# Mutating a minibinder against an Asgard winged helix-turn-helix regulator

The target is a winged helix-turn-helix transcriptional regulator from the Asgard group.

Target sequence: MIDPLNRKIVNILLEDSRTPYVTIAEKINRSESTVRQRISKLLEKGIIEKYTIQIDPAALGYNSVAYIGLNVESPKLLKVLRDLKKVEGIVTISTTTGDYMILCEIWAEDGVHLTKISEKIEEIDGVLEIRPSMILDKYYL

Starting binder sequence: SGRDARTIRQARQLAEEHMQLFLRRAAGVEGGAAGVIAIAVHEGFNALLREKLKEVETPEAAMTLRVIEQRLIRDMVKRIEQ

All structures here are predicted, and every verdict on binding is computed from them rather than measured.

## 1. G32->E

G32, in the binder's second helix, has no side chain and makes no consistent contact with the target. With glutamate there, predicted binding is stronger, and this mutant becomes the working design. E32 forms a salt bridge with the target's R82. That arginine sits on a helix rich in basic residues, so an acidic partner probably suits it.

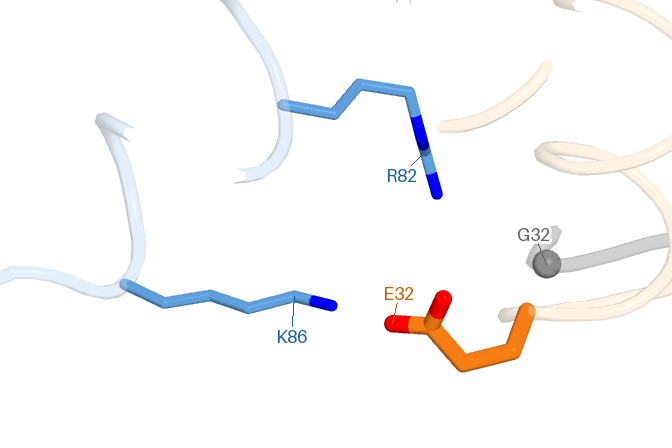
G32->E beside the target's R82 and K86, with the old residue in gray, the new one in orange and target residues in blue. The close-ups each come from a single predicted structure, whose polar contacts are dashed; the text goes by what most predictions agree on, which may be fewer bonds.

## 2. H42->F

H42, further along helix 2, lies against the target's P75 and L78 and hydrogen bonds to the backbone of P75. Phenylalanine is predicted to be severely damaging, and H42 stays. The mutant cannot be placed reliably on the target, so there are no new contacts to read. My inference is that the site favors histidine's compact, polar ring over a larger, purely hydrophobic one.

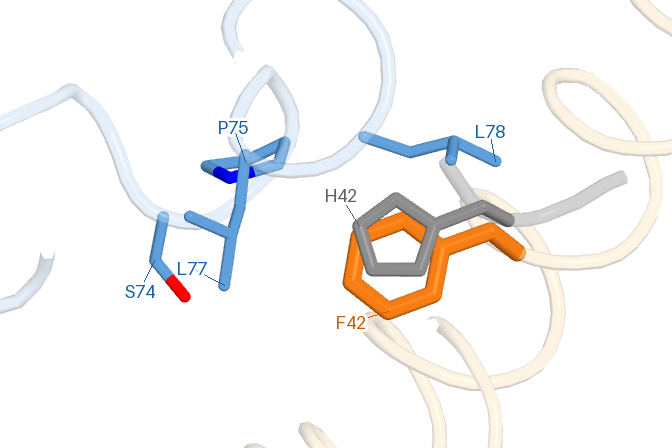
H42->F with the target's S74, P75, L77 and L78.

## 3. I73->V

I73, in the binder's third helix, rests on the target's L77. Removing one carbon to give valine is predicted to impair binding, so isoleucine is retained. V73 meets the target's L78 instead, while the binder's H42 picks up L77 and its Q70 gains a hydrogen bond to the target backbone at T96. These adjustments apparently fail to make up for isoleucine's longer hydrophobic reach.

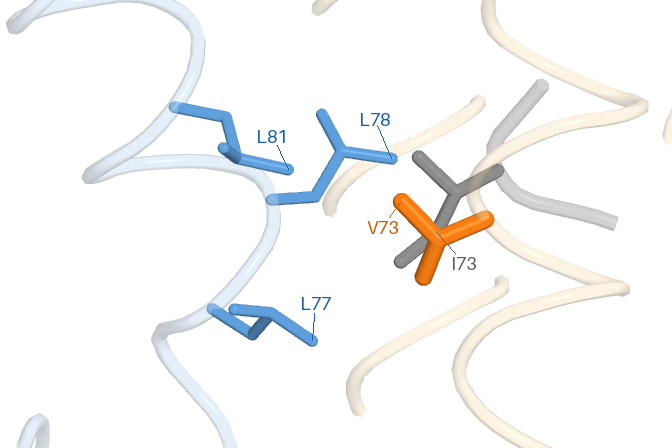
I73->V near the target's L77, L78 and L81.

## 4. N46->H + R50->E

In helix 2, N46 hydrogen bonds to both the side chain and backbone of the target's S74 and sits against S74 and P75, while R50 only grazes that proline. The modelled interface deteriorates sharply, and neither mutation is kept. H46 still touches both target residues but makes neither hydrogen bond, and E50 has no lasting contact. The lost bonds are a plausible cause, although the charge reversal could also contribute.

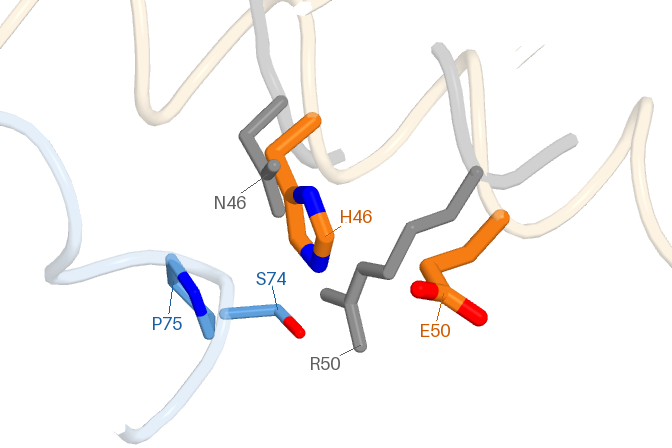
N46->H + R50->E opposite the target's S74 and P75.

## 5. I39->R

I39, in helix 2, nestles among the target's L78, K79 and R82. Predicted binding is far weaker with arginine, and the working design stands. No dependable binding arrangement emerges. Isoleucine can cover a leucine and the aliphatic stems of lysine and arginine, whereas the mutation probably disturbs that fit and brings a positive charge up against two others.

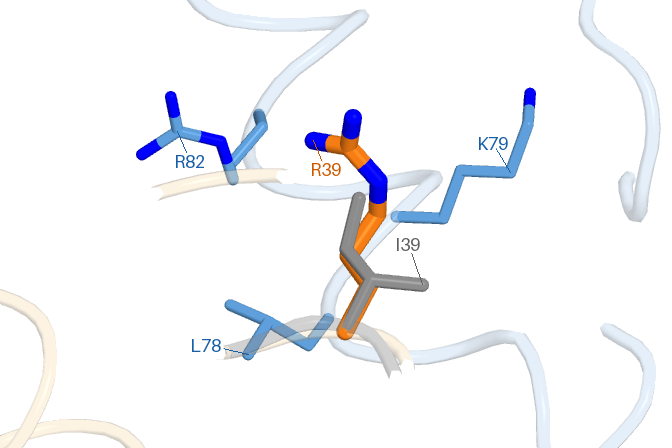
I39->R overlaid on the working design's pose, with the target's L78, K79 and R82.

## 6. R66->N + I80->V

Both positions lie in helix 3, where R66 brushes the target's S74 and I80 brushes its R82. Together the mutations are predicted to impair binding, and both are dropped. Neither shorter side chain keeps a consistent contact. Glancing contacts may count for something, or asparagine and valine may support the helix less well, but the two mutations cannot be judged separately.

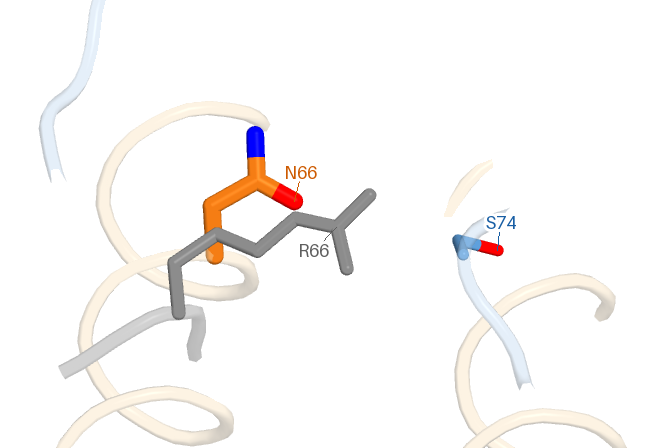
R66->N near the target's S74.

## 7. G35->W

G35, in helix 2, makes only a faint contact with the target's R82. With tryptophan the modelled interface improves greatly, and W35 joins E32 in the working design. The indole lies against the target's L78, R82 and K85, although the binder's E43 eases away from the target's P75. The broad ring probably fills space that glycine leaves empty, covering the leucine and the stems of the basic side chains.

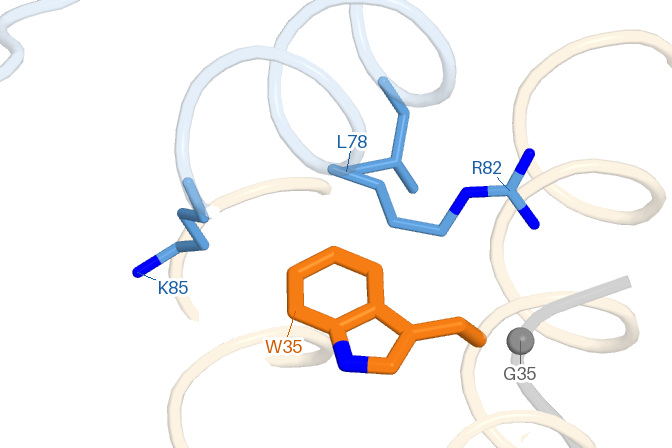
G35->W with the target's L78, R82 and K85.

## 8. W35->Q

Glutamine now replaces the binder tryptophan that spans the target's L78, R82 and K85. Predicted binding is much weaker, so W35 remains. The mutant's position on the target is too uncertain to interpret. A narrow, flexible amide presumably cannot supply the flat nonpolar surface of an indole, which suggests that merely having a side chain here is insufficient.

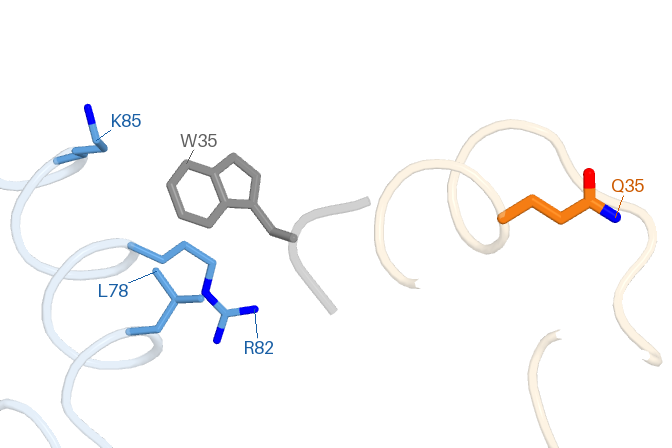
W35->Q overlaid on the working design's pose, with the target's L78, R82 and K85.

## 9. I39->W + H42->M

These residues sit a turn apart on helix 2, with I39 against the target's L78, K79 and R82 and H42 against its P75 and L78. The pair is predicted to be highly damaging and is set aside. There is no trustworthy model of the complex. Tryptophan may crowd a space suited to isoleucine, and methionine lacks histidine's ring, so either or both could be responsible.

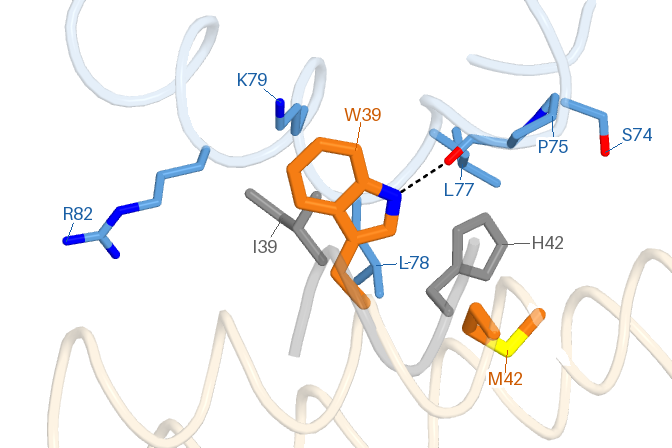
I39->W + H42->M facing the target's S74, P75, L77, L78, K79 and R82.

## 10. H42->M

This mutant changes only the binder's H42, which in the working design touches the target's P75 and L78. Methionine alone is predicted to impair binding severely, and histidine stays. M42 keeps L78 but loses P75. Nearby, the binder's N46 gives up its packing and side-chain hydrogen bond with the target's S74 and bonds to the P75 backbone, while the binder's R66 bonds to S74. Taken with the phenylalanine result, this suggests that histidine's shape and polarity help seat this stretch of helix against the target loop.

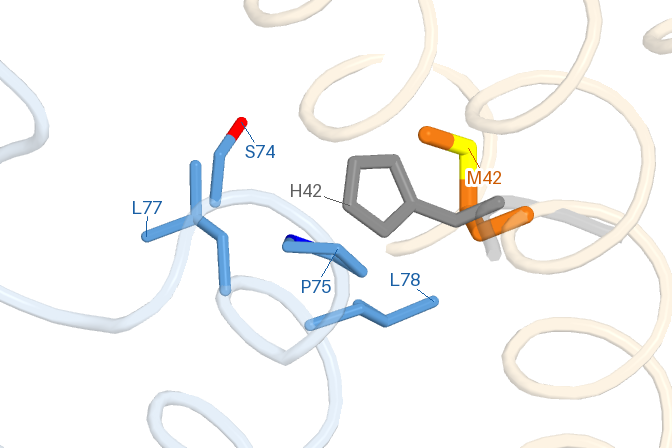
H42->M with the target's S74, P75, L77 and L78.

## 11. W35->A + I39->F

On helix 2, W35 and I39 share the target's L78 and R82, with the former also reaching its K85 and the latter its K79. Predicted binding falls steeply, and the working design is unchanged. The mutant finds no well-defined placement. Alanine removes most of the surface at position 35 and phenylalanine may fit poorly at 39, but their shares of the loss are unknown.

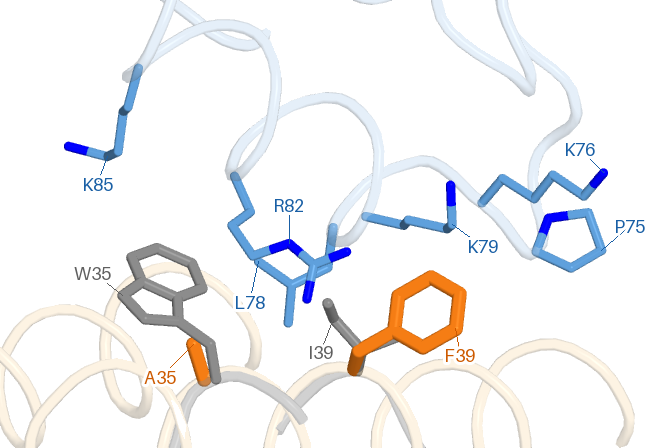
W35->A + I39->F overlaid on the working design's pose, with target residues including L78, K79, R82 and K85.

## 12. V77->K

V77, in helix 3, lightly touches the target's L78, L81 and K85. The modelled interface deteriorates badly with lysine, so valine is kept. K77 lands close to the target's K85, and the binder's W35 loses its contact with that same lysine. Repulsion between like charges is the likely reason, showing how a residue with little contact of its own can disturb a neighbor's.

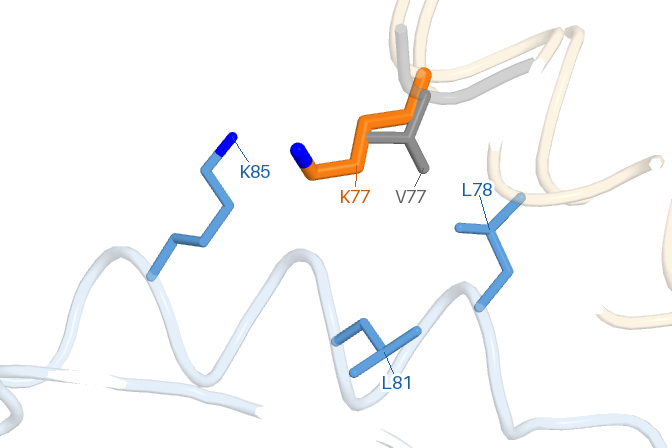
V77->K near the target's L78, L81 and K85.

## 13. E69->D

E69, also in helix 3, just reaches the target's S74, and aspartate offers the same charge on a shorter chain. The mutation is predicted to be very damaging and is not carried forward. D69 skims the target's S74 and L77, and these contacts do not explain so large a loss. Aspartate's lower helix propensity is one possibility.

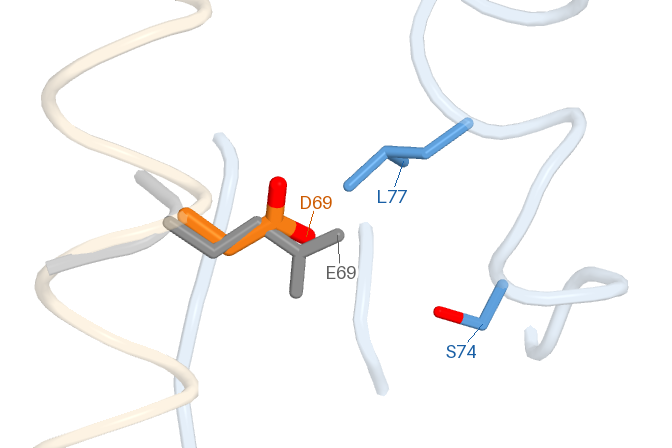
E69->D beside the target's S74 and L77.

## 14. V36->D + Q70->N

V36 in helix 2 grazes the target's R82, while Q70 in helix 3 both leans on and hydrogen bonds to the target's T95. The combination is predicted to be advantageous, and both mutations enter the working design. D36 forms a salt bridge with R82, and N70 keeps a hydrogen bond to T95 without the packing. The added charge pair is an attractive explanation, but neither mutation is tested alone.

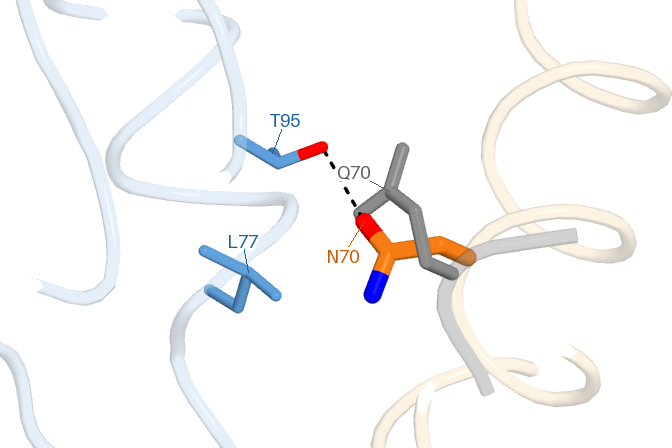
Q70->N with the target's L77 and T95.

## 15. M63->H

M63, early in helix 3, now has only a marginal contact with the target's T97. Histidine is predicted to be tolerated, with essentially no change, and the working design keeps methionine. H63 touches T97 just as lightly, so this position probably lies at the rim of the interface and contributes little.

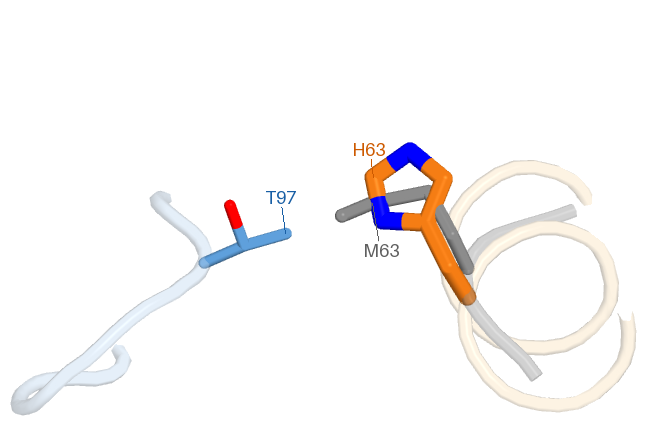
M63->H next to the target's T97.

## 16. N46->I

The binder's N46 lies against the target's S74 and P75, hydrogen bonding to the serine's hydroxyl and backbone. Isoleucine makes predicted binding weaker, and asparagine stays. I46 preserves the packing, but its side chain cannot form hydrogen bonds. The earlier mutant carrying H46 loses the same bonds, and this single mutation supports the idea that they matter.

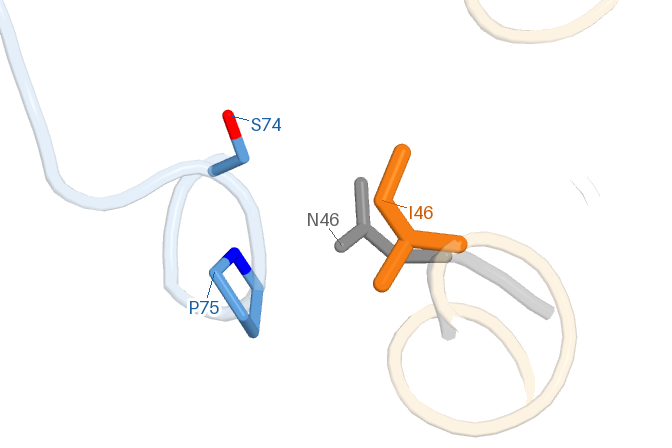
N46->I opposite the target's S74 and P75.

## 17. E43->R + E81->A

E43 in helix 2 sits at the edge of the target's P75, and E81 at the end of helix 3 forms a salt bridge with the target's K85. The modelled interface deteriorates, so both glutamates are retained. R43 still only brushes P75, and A81 loses the salt bridge. Both mutations make the binder more positive against a basic surface, so the lost bridge may be only part of the cause.

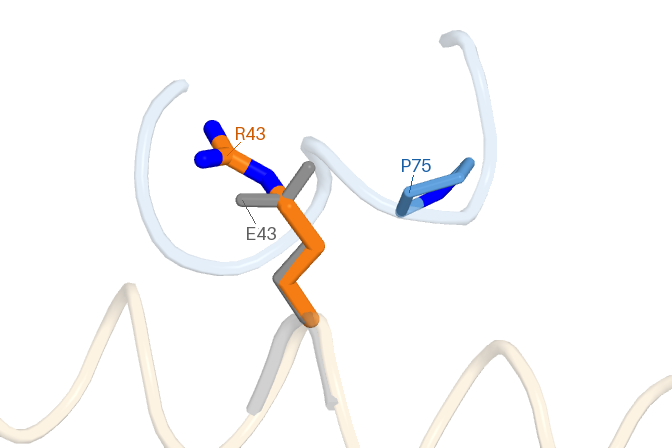
E43->R near the target's P75.

## 18. M63->E

Glutamate replaces the helix 3 methionine that skirts the target's T97. Predicted binding is about the same, and M63 remains. E63 both hydrogen bonds to T97 and rests against it. At an exposed rim, such a bond may do little more than replace one with water.

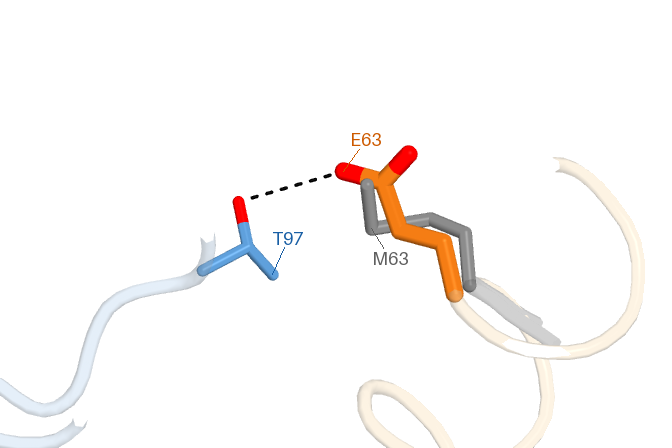
M63->E next to the target's T97.

## The final design

The best design overall is mutant 14, which carries G32->E + G35->W + V36->D + Q70->N. Its predicted binding is far stronger than that of the starting design, and its interface is modelled with confidence.

Final binder sequence: SGRDARTIRQARQLAEEHMQLFLRRAAGVEGEAAWDIAIAVHEGFNALLREKLKEVETPEAAMTLRVIENRLIRDMVKRIEQ

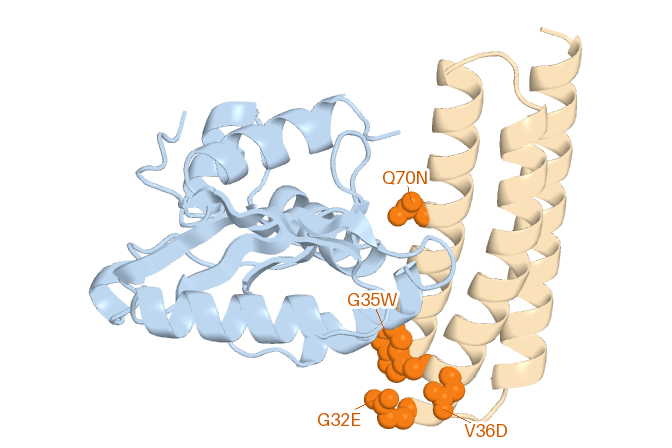
The whole final complex, with the target in pale blue, the binder in pale orange and side chains that differ from the start as orange spheres.

## What this target wants from a binder

The predictions favor hydrophobic cover for the target's L77 and L78 and the stems of the nearby basic residues. On the binder, that means a broad tryptophan at 35 and isoleucines at 39 and 73. Around this patch they favor acidic side chains: the binder's E32 pairs with the target's R82 and K86, D36 with R82, and E81 with K85. Of those three, only E32 has its benefit isolated.

At the target's S74 and P75, the models prefer closely fitted polar residues. The binder's H42 bonds to the P75 backbone while touching both target leucines, and its N46 bonds to S74. The binder's N70 offers an amide to the target's T95, while position 63 tolerates methionine, histidine or glutamate.

The predictions argue against positive charge at binder positions 39 and 77, smaller side chains at 35 and 73, and hydrophobic replacements at 42 and 46. They also favor glutamate over aspartate at 69, even though that residue makes little contact with the target.